Designing a minibinder against a cupin domain

An arginine on a loop of the target, a bacterial cupin type-2 domain-containing protein, meets tyrosine, methionine and aspartate residues of a 91-residue minibinder. Every structure and every effect on binding described here is computed rather than measured.

The target sequence: MDITLAGARPTRRAPKEHFTGTVLQDPINMAPAPARLNVSRVSFEPGARTNWHHHPLGQTLYVISGVGRVQTKGGPVQEIRPGDTVWIPPNEVHWHGASPGNSMCHIAMQEALDGVFSTWLDPVSDADYNAPLG

The starting binder: SSFYENWEEKIPEDVLEDAIKFIKKNNLYSDEAQKKLQDFIRENHGDFLNPDDEDDLDIIDVLGMIQYYSYMYKMSEKKLLKAAKELLAER

That arginine is the target's R12, and the binder faces it and the surrounding loops and strands mainly with helix 4. Each mutant is compared with the parent sequence, meaning the best design so far.

The binder's loop residue Y29 hydrogen-bonds to target R12 and rests against M30. Is Y29F predicted to strengthen or weaken binding?

Result: Predicted to weaken it. No reliable complex emerges, but phenylalanine lacks only the hydroxyl, which suggests that the hydrogen bond matters.

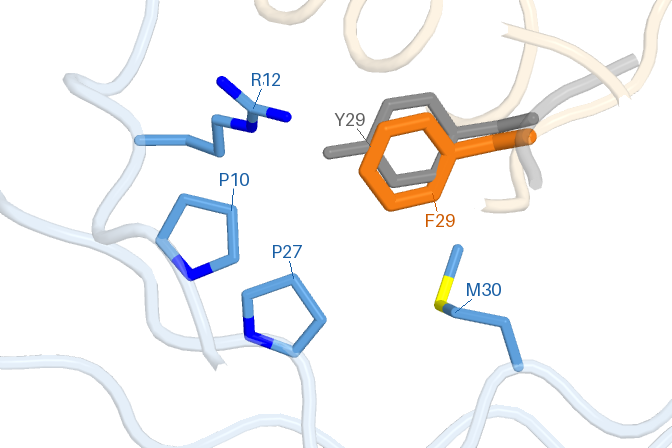
Y29F is shown with the old side chain gray, the new one orange, and target residues P10, R12, P27 and M30 blue. In every panel, a dashed line is a polar contact in that particular model; a bond that most other predictions lack is treated as absent in the text.

On binder helix 4, D61 holds target R12 through a salt bridge and a hydrogen bond from its own backbone. How would binding shift with Y29W+D61Y, which changes both hydrogen-bonding partners?

Result: It would likely weaken. The new contacts are uncertain. Either lost polar interactions or added bulk could be responsible, at either position.

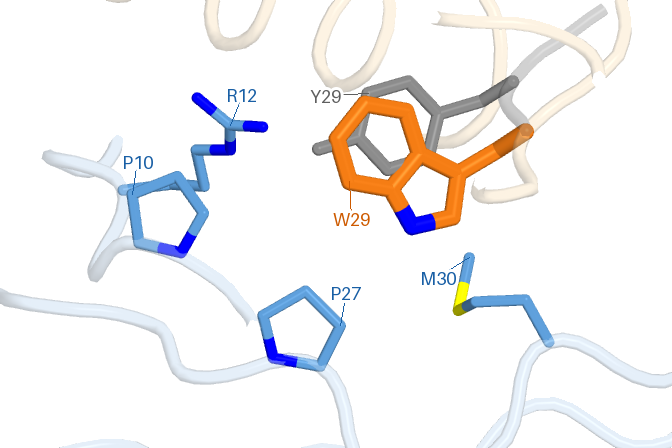
Y29W is shown with target P10, R12, P27 and M30.

Y68, also on helix 4, lies across target R12, Q25, P27 and M30. How would you characterise the outcome of Y68A?

Result: Greatly impaired binding is predicted. The binder has no dependable placement, probably because a methyl group cannot cover the surface that the ring spans.

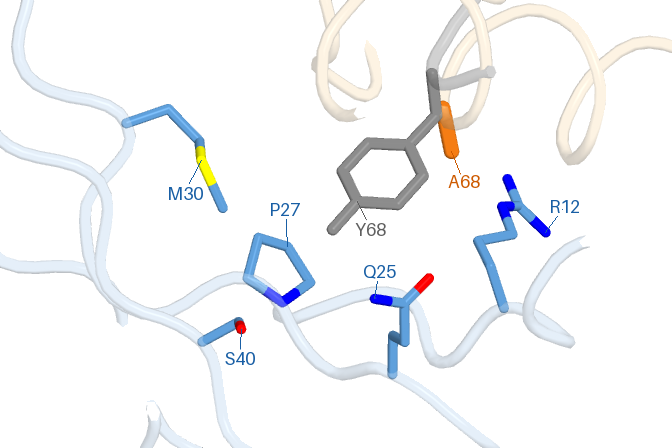
Y68A is shown with target R12, Q25, P27, M30 and S40.

On the same helix, M65 leans on target R12, while Y73 nestles among target P15, H18, F19 and W120 and hydrogen-bonds to Q25. What's the verdict on M65D+Y73L?

Result: Unfavorable, with much weaker predicted binding. The interface is unresolved. Leucine offers neither a ring nor a hydroxyl, but this mutant cannot separate the two mutations.

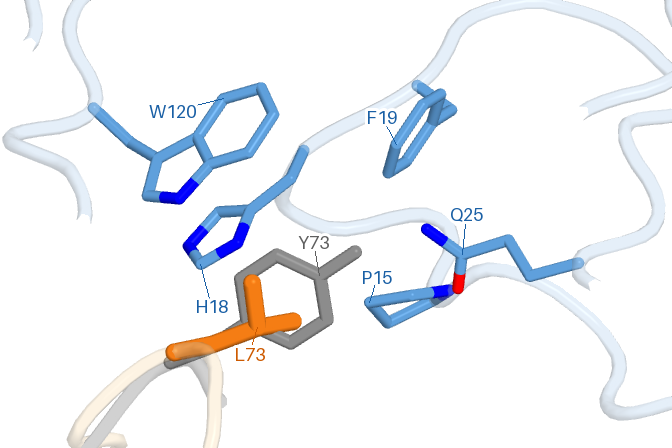
Y73L is shown with target P15, H18, F19, Q25 and W120.

A84 and A89, on binder helix 5, make no lasting contact with the target. Is A84L+A89S harmful or helpful?

Result: Very harmful, according to the prediction. No trustworthy complex is found, and the contacts do not explain why.

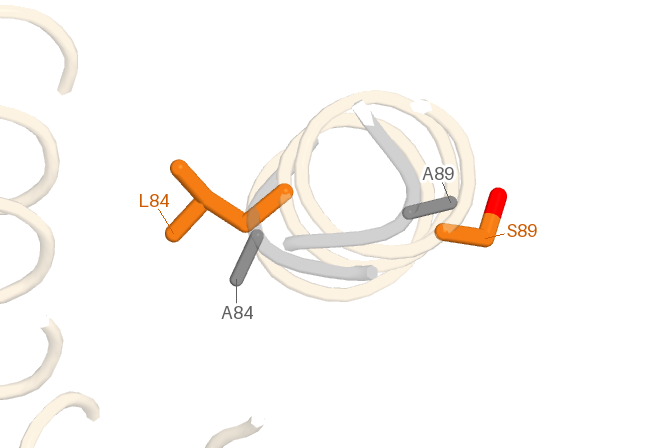
A84L+A89S is laid onto the parent's pose, with no target residue near enough to draw.

The binder's L28, in a loop, and D31, on helix 3, also lack regular target partners. Does L28K+D31P bind more tightly than the parent sequence?

Result: No, it is expected to bind less tightly. Neither new residue engages the target, yet the backbone of binder D61 loses its hydrogen bond to target R12, hinting at an indirect shift.

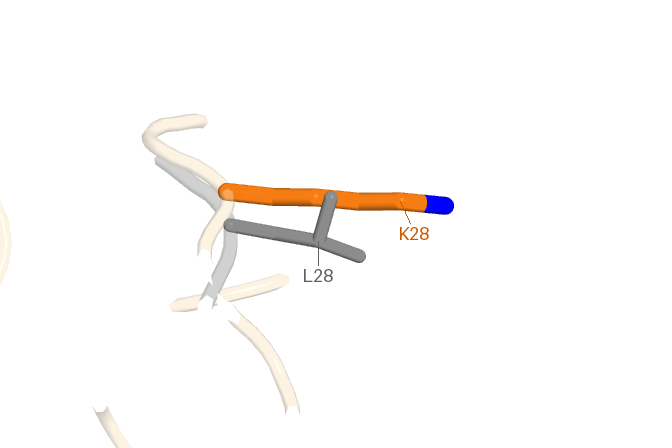
L28K is shown with no target residue in drawing range.

S76 sits in the binder loop after helix 4, with no consistent target contact. Is S76T predicted to strengthen or weaken binding?

Result: Neither; predicted binding stays about the same. Threonine likewise stays clear of the target, so its extra methyl presumably matters little. S76 is kept.

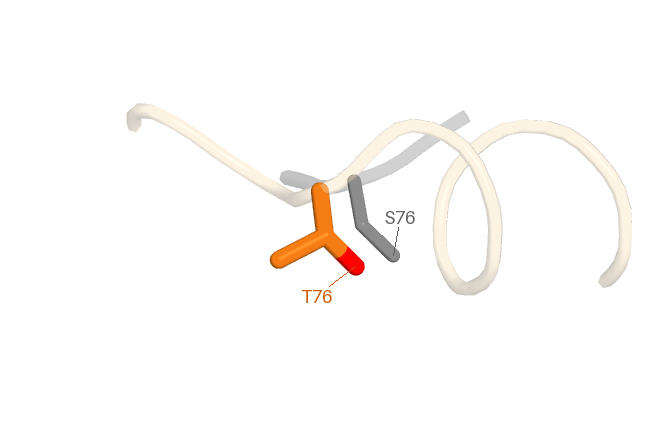
S76T is shown with no target residue close by.

In that loop, M75 rests on target P15. How would binding shift if the binder took on M75L?

Result: It would likely weaken. Where the leucine settles is unclear, but its branched side chain may fit the proline less well than the longer, more flexible methionine.

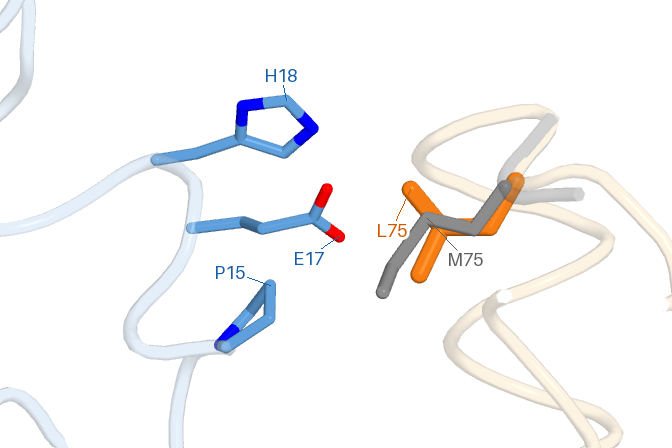
M75L is shown with target P15, E17 and H18.

Return to binder Y68, which covers target R12, Q25, P27 and M30. What outcome would you expect from Y68T?

Result: Severely impaired predicted binding, with no convincing bound arrangement. Threonine has a hydroxyl yet fares much like alanine, so the size and reach of the ring seem to count.

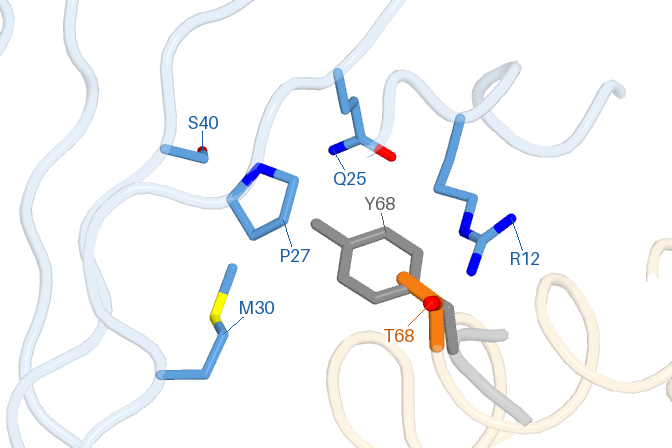
Y68T is shown with target R12, Q25, P27, M30 and S40.

D58 lies on binder helix 4 without a persistent target contact. What's the verdict on D58F?

Result: Favorable, with stronger predicted binding. Phenylalanine finds no steady partner either, so direct contacts leave the gain unexplained. D58F joins the parent sequence.

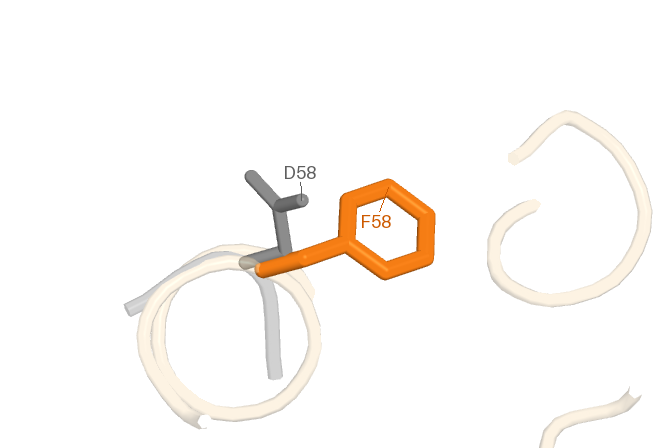
D58F is shown with no target residue near enough to draw.

Binder D31 now grazes target R9, and Y73 still meets target P15, H18, F19, Q25 and W120. Is D31K+Y73Q harmful or helpful?

Result: Very harmful to modelled binding. The contacts cannot be trusted, and lysine near an arginine may be repelled. Still, both mutants that replace Y73 fall sharply, which suggests, without proving, that this ring-lined patch prefers an aromatic partner.

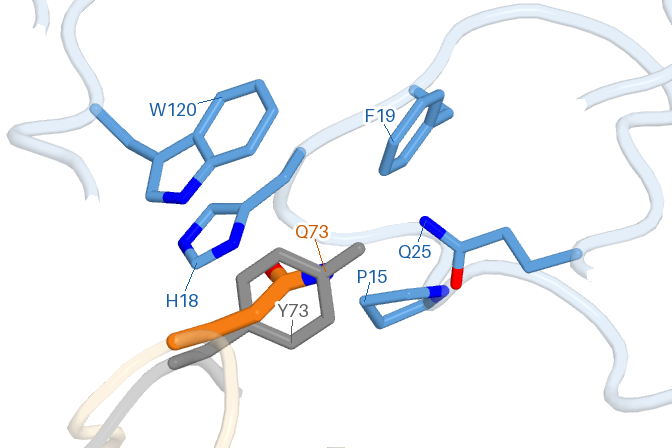
Y73Q is shown with target P15, H18, F19, Q25 and W120.

G64 on binder helix 4 just brushes target R12, and K79 on helix 5 forms a salt bridge with target E17. Does G64R+K79H bind more tightly than the parent sequence?

Result: No, far less tightly in the prediction, and without a settled placement. An added arginine could crowd and repel R12, while a shorter, mostly neutral histidine would probably give up the salt bridge.

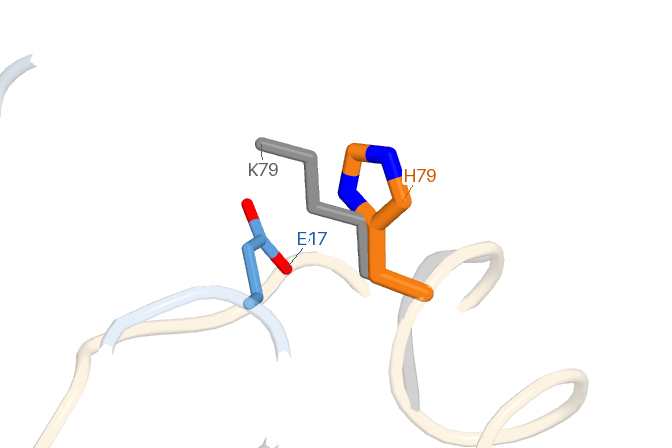
K79H is laid onto the parent's pose beside target E17.

Binder D31 skims target R9, and the backbone of D61 hydrogen-bonds to target R12. Is D31E+D61Q predicted to strengthen or weaken binding?

Result: Predicted to weaken it greatly. The new geometry is uncertain. Glutamine could in principle keep a backbone bond, so lost negative charge near the target's arginines is a plausible cause, though D31E may contribute.

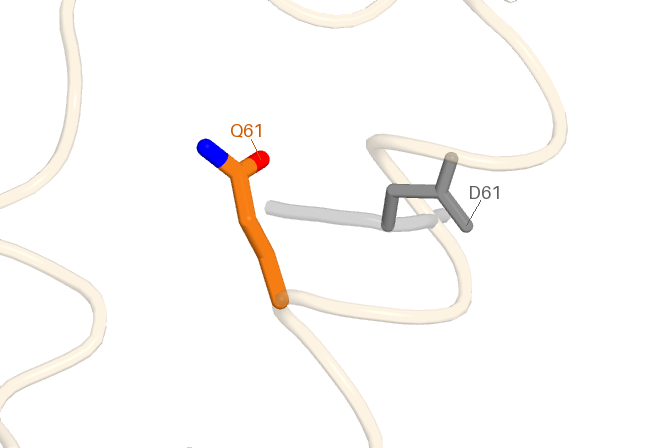
D61Q is shown with no target residue in drawing range.

With binder D31 still at the fringe of target R9, and M65 against target R12, how would binding shift with D31P+M65D?

Result: It is predicted to strengthen greatly, and both mutations enter the parent sequence. P31 makes no lasting target contact, whereas D65 lies against target R12 and R13, forms salt bridges with both and hydrogen-bonds to the R13 backbone. Binder D61 gains a salt bridge to R13, and M75 gains packing against target P15 and H18. Meanwhile, binder Y73 loses touch with target F19, and binder E90 loses its bridge to R13.

Matching the arginines with acids is the likeliest explanation, although neither mutation is tested alone. Each appears earlier in a mutant predicted to bind more weakly, so a pair's outcome need not describe both its members. Y73L may have masked a benefit of M65D.

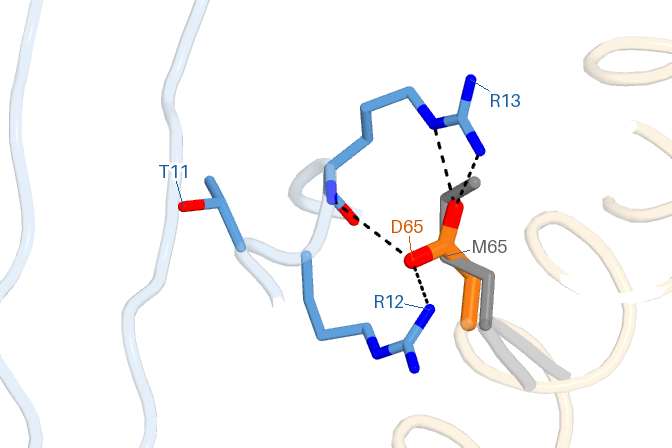
M65D is shown with target T11, R12 and R13.

Binder F58 now lightly touches target R13, while K79 remains paired with target E17. How would you characterise F58T+K79Y?

Result: Predicted binding is badly impaired, and no credible complex remains. Tyrosine cannot replace the lysine's charge, and threonine removes a ring that helped earlier, so either could be the cause.

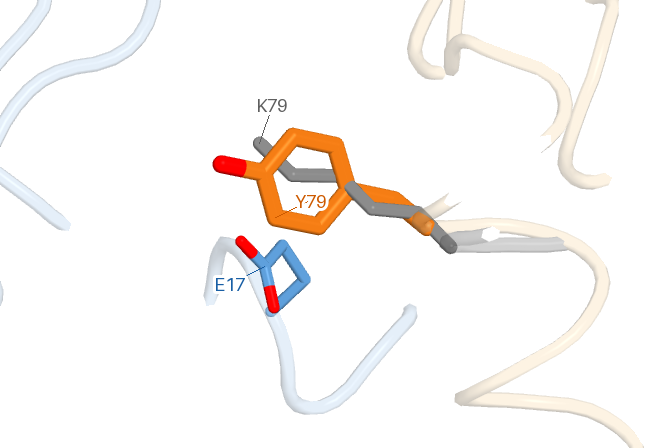
K79Y is laid onto the parent's pose beside target E17.

W7 on binder helix 1 and K78 on helix 5 have no stable target contacts. What's the verdict on W7Y+K78E?

Result: Indifferent, with no real change in predicted binding. Both replacements stay off the interface, which probably explains why even a charge reversal is tolerated. Neither is kept.

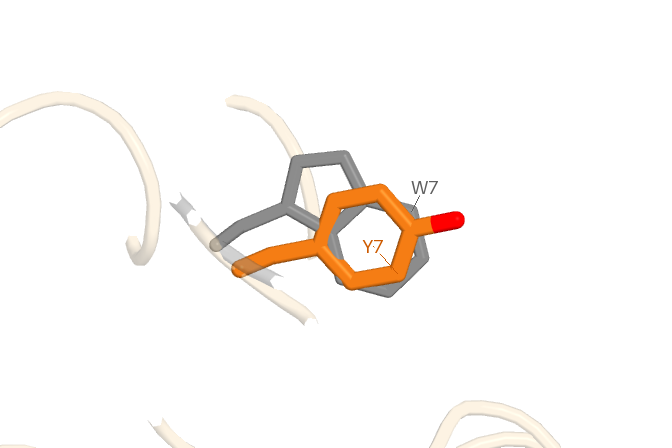
W7Y is shown with no target residue close by.

The best design overall carries D31P+D58F+M65D. Its interface is modelled with confidence, and its predicted binding is far stronger than at the start.

The final binder: SSFYENWEEKIPEDVLEDAIKFIKKNNLYSPEAQKKLQDFIRENHGDFLNPDDEDDLFIIDVLGDIQYYSYMYKMSEKKLLKAAKELLAER

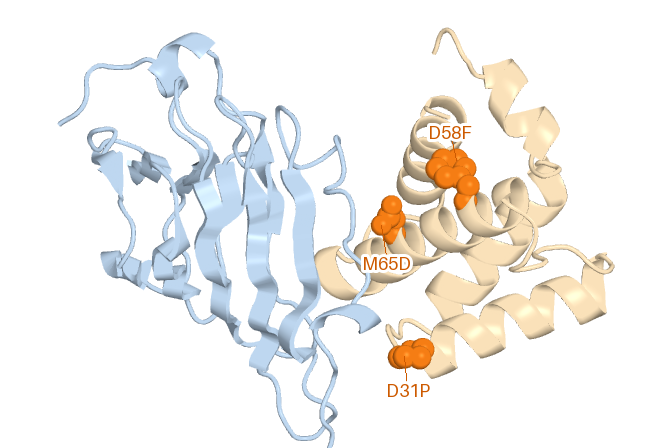
The whole final complex shows the target in pale blue, the binder in pale orange, and the side chains from D31P+D58F+M65D as orange spheres.

What, then, does this target want? The predictions favor acidic side chains at binder positions 61 and 65, facing target R12 and R13, and probably lysine at 79, opposite target E17. They favor tyrosine at 29 for its hydrogen bond to R12, a large ring at 68 over target Q25, P27 and M30, methionine at 75 against target P15 and, less certainly, tyrosine at 73 among target P15, H18 and W120. Phenylalanine at 58 helps for reasons unknown. Binder Y69, Y71 and M72 add packing, though no mutant tests them. The predictions argue against shrinking the interface rings, removing the hydroxyl at 29 or disturbing the charge pairs, and against assuming that a position is free to change because it misses the target.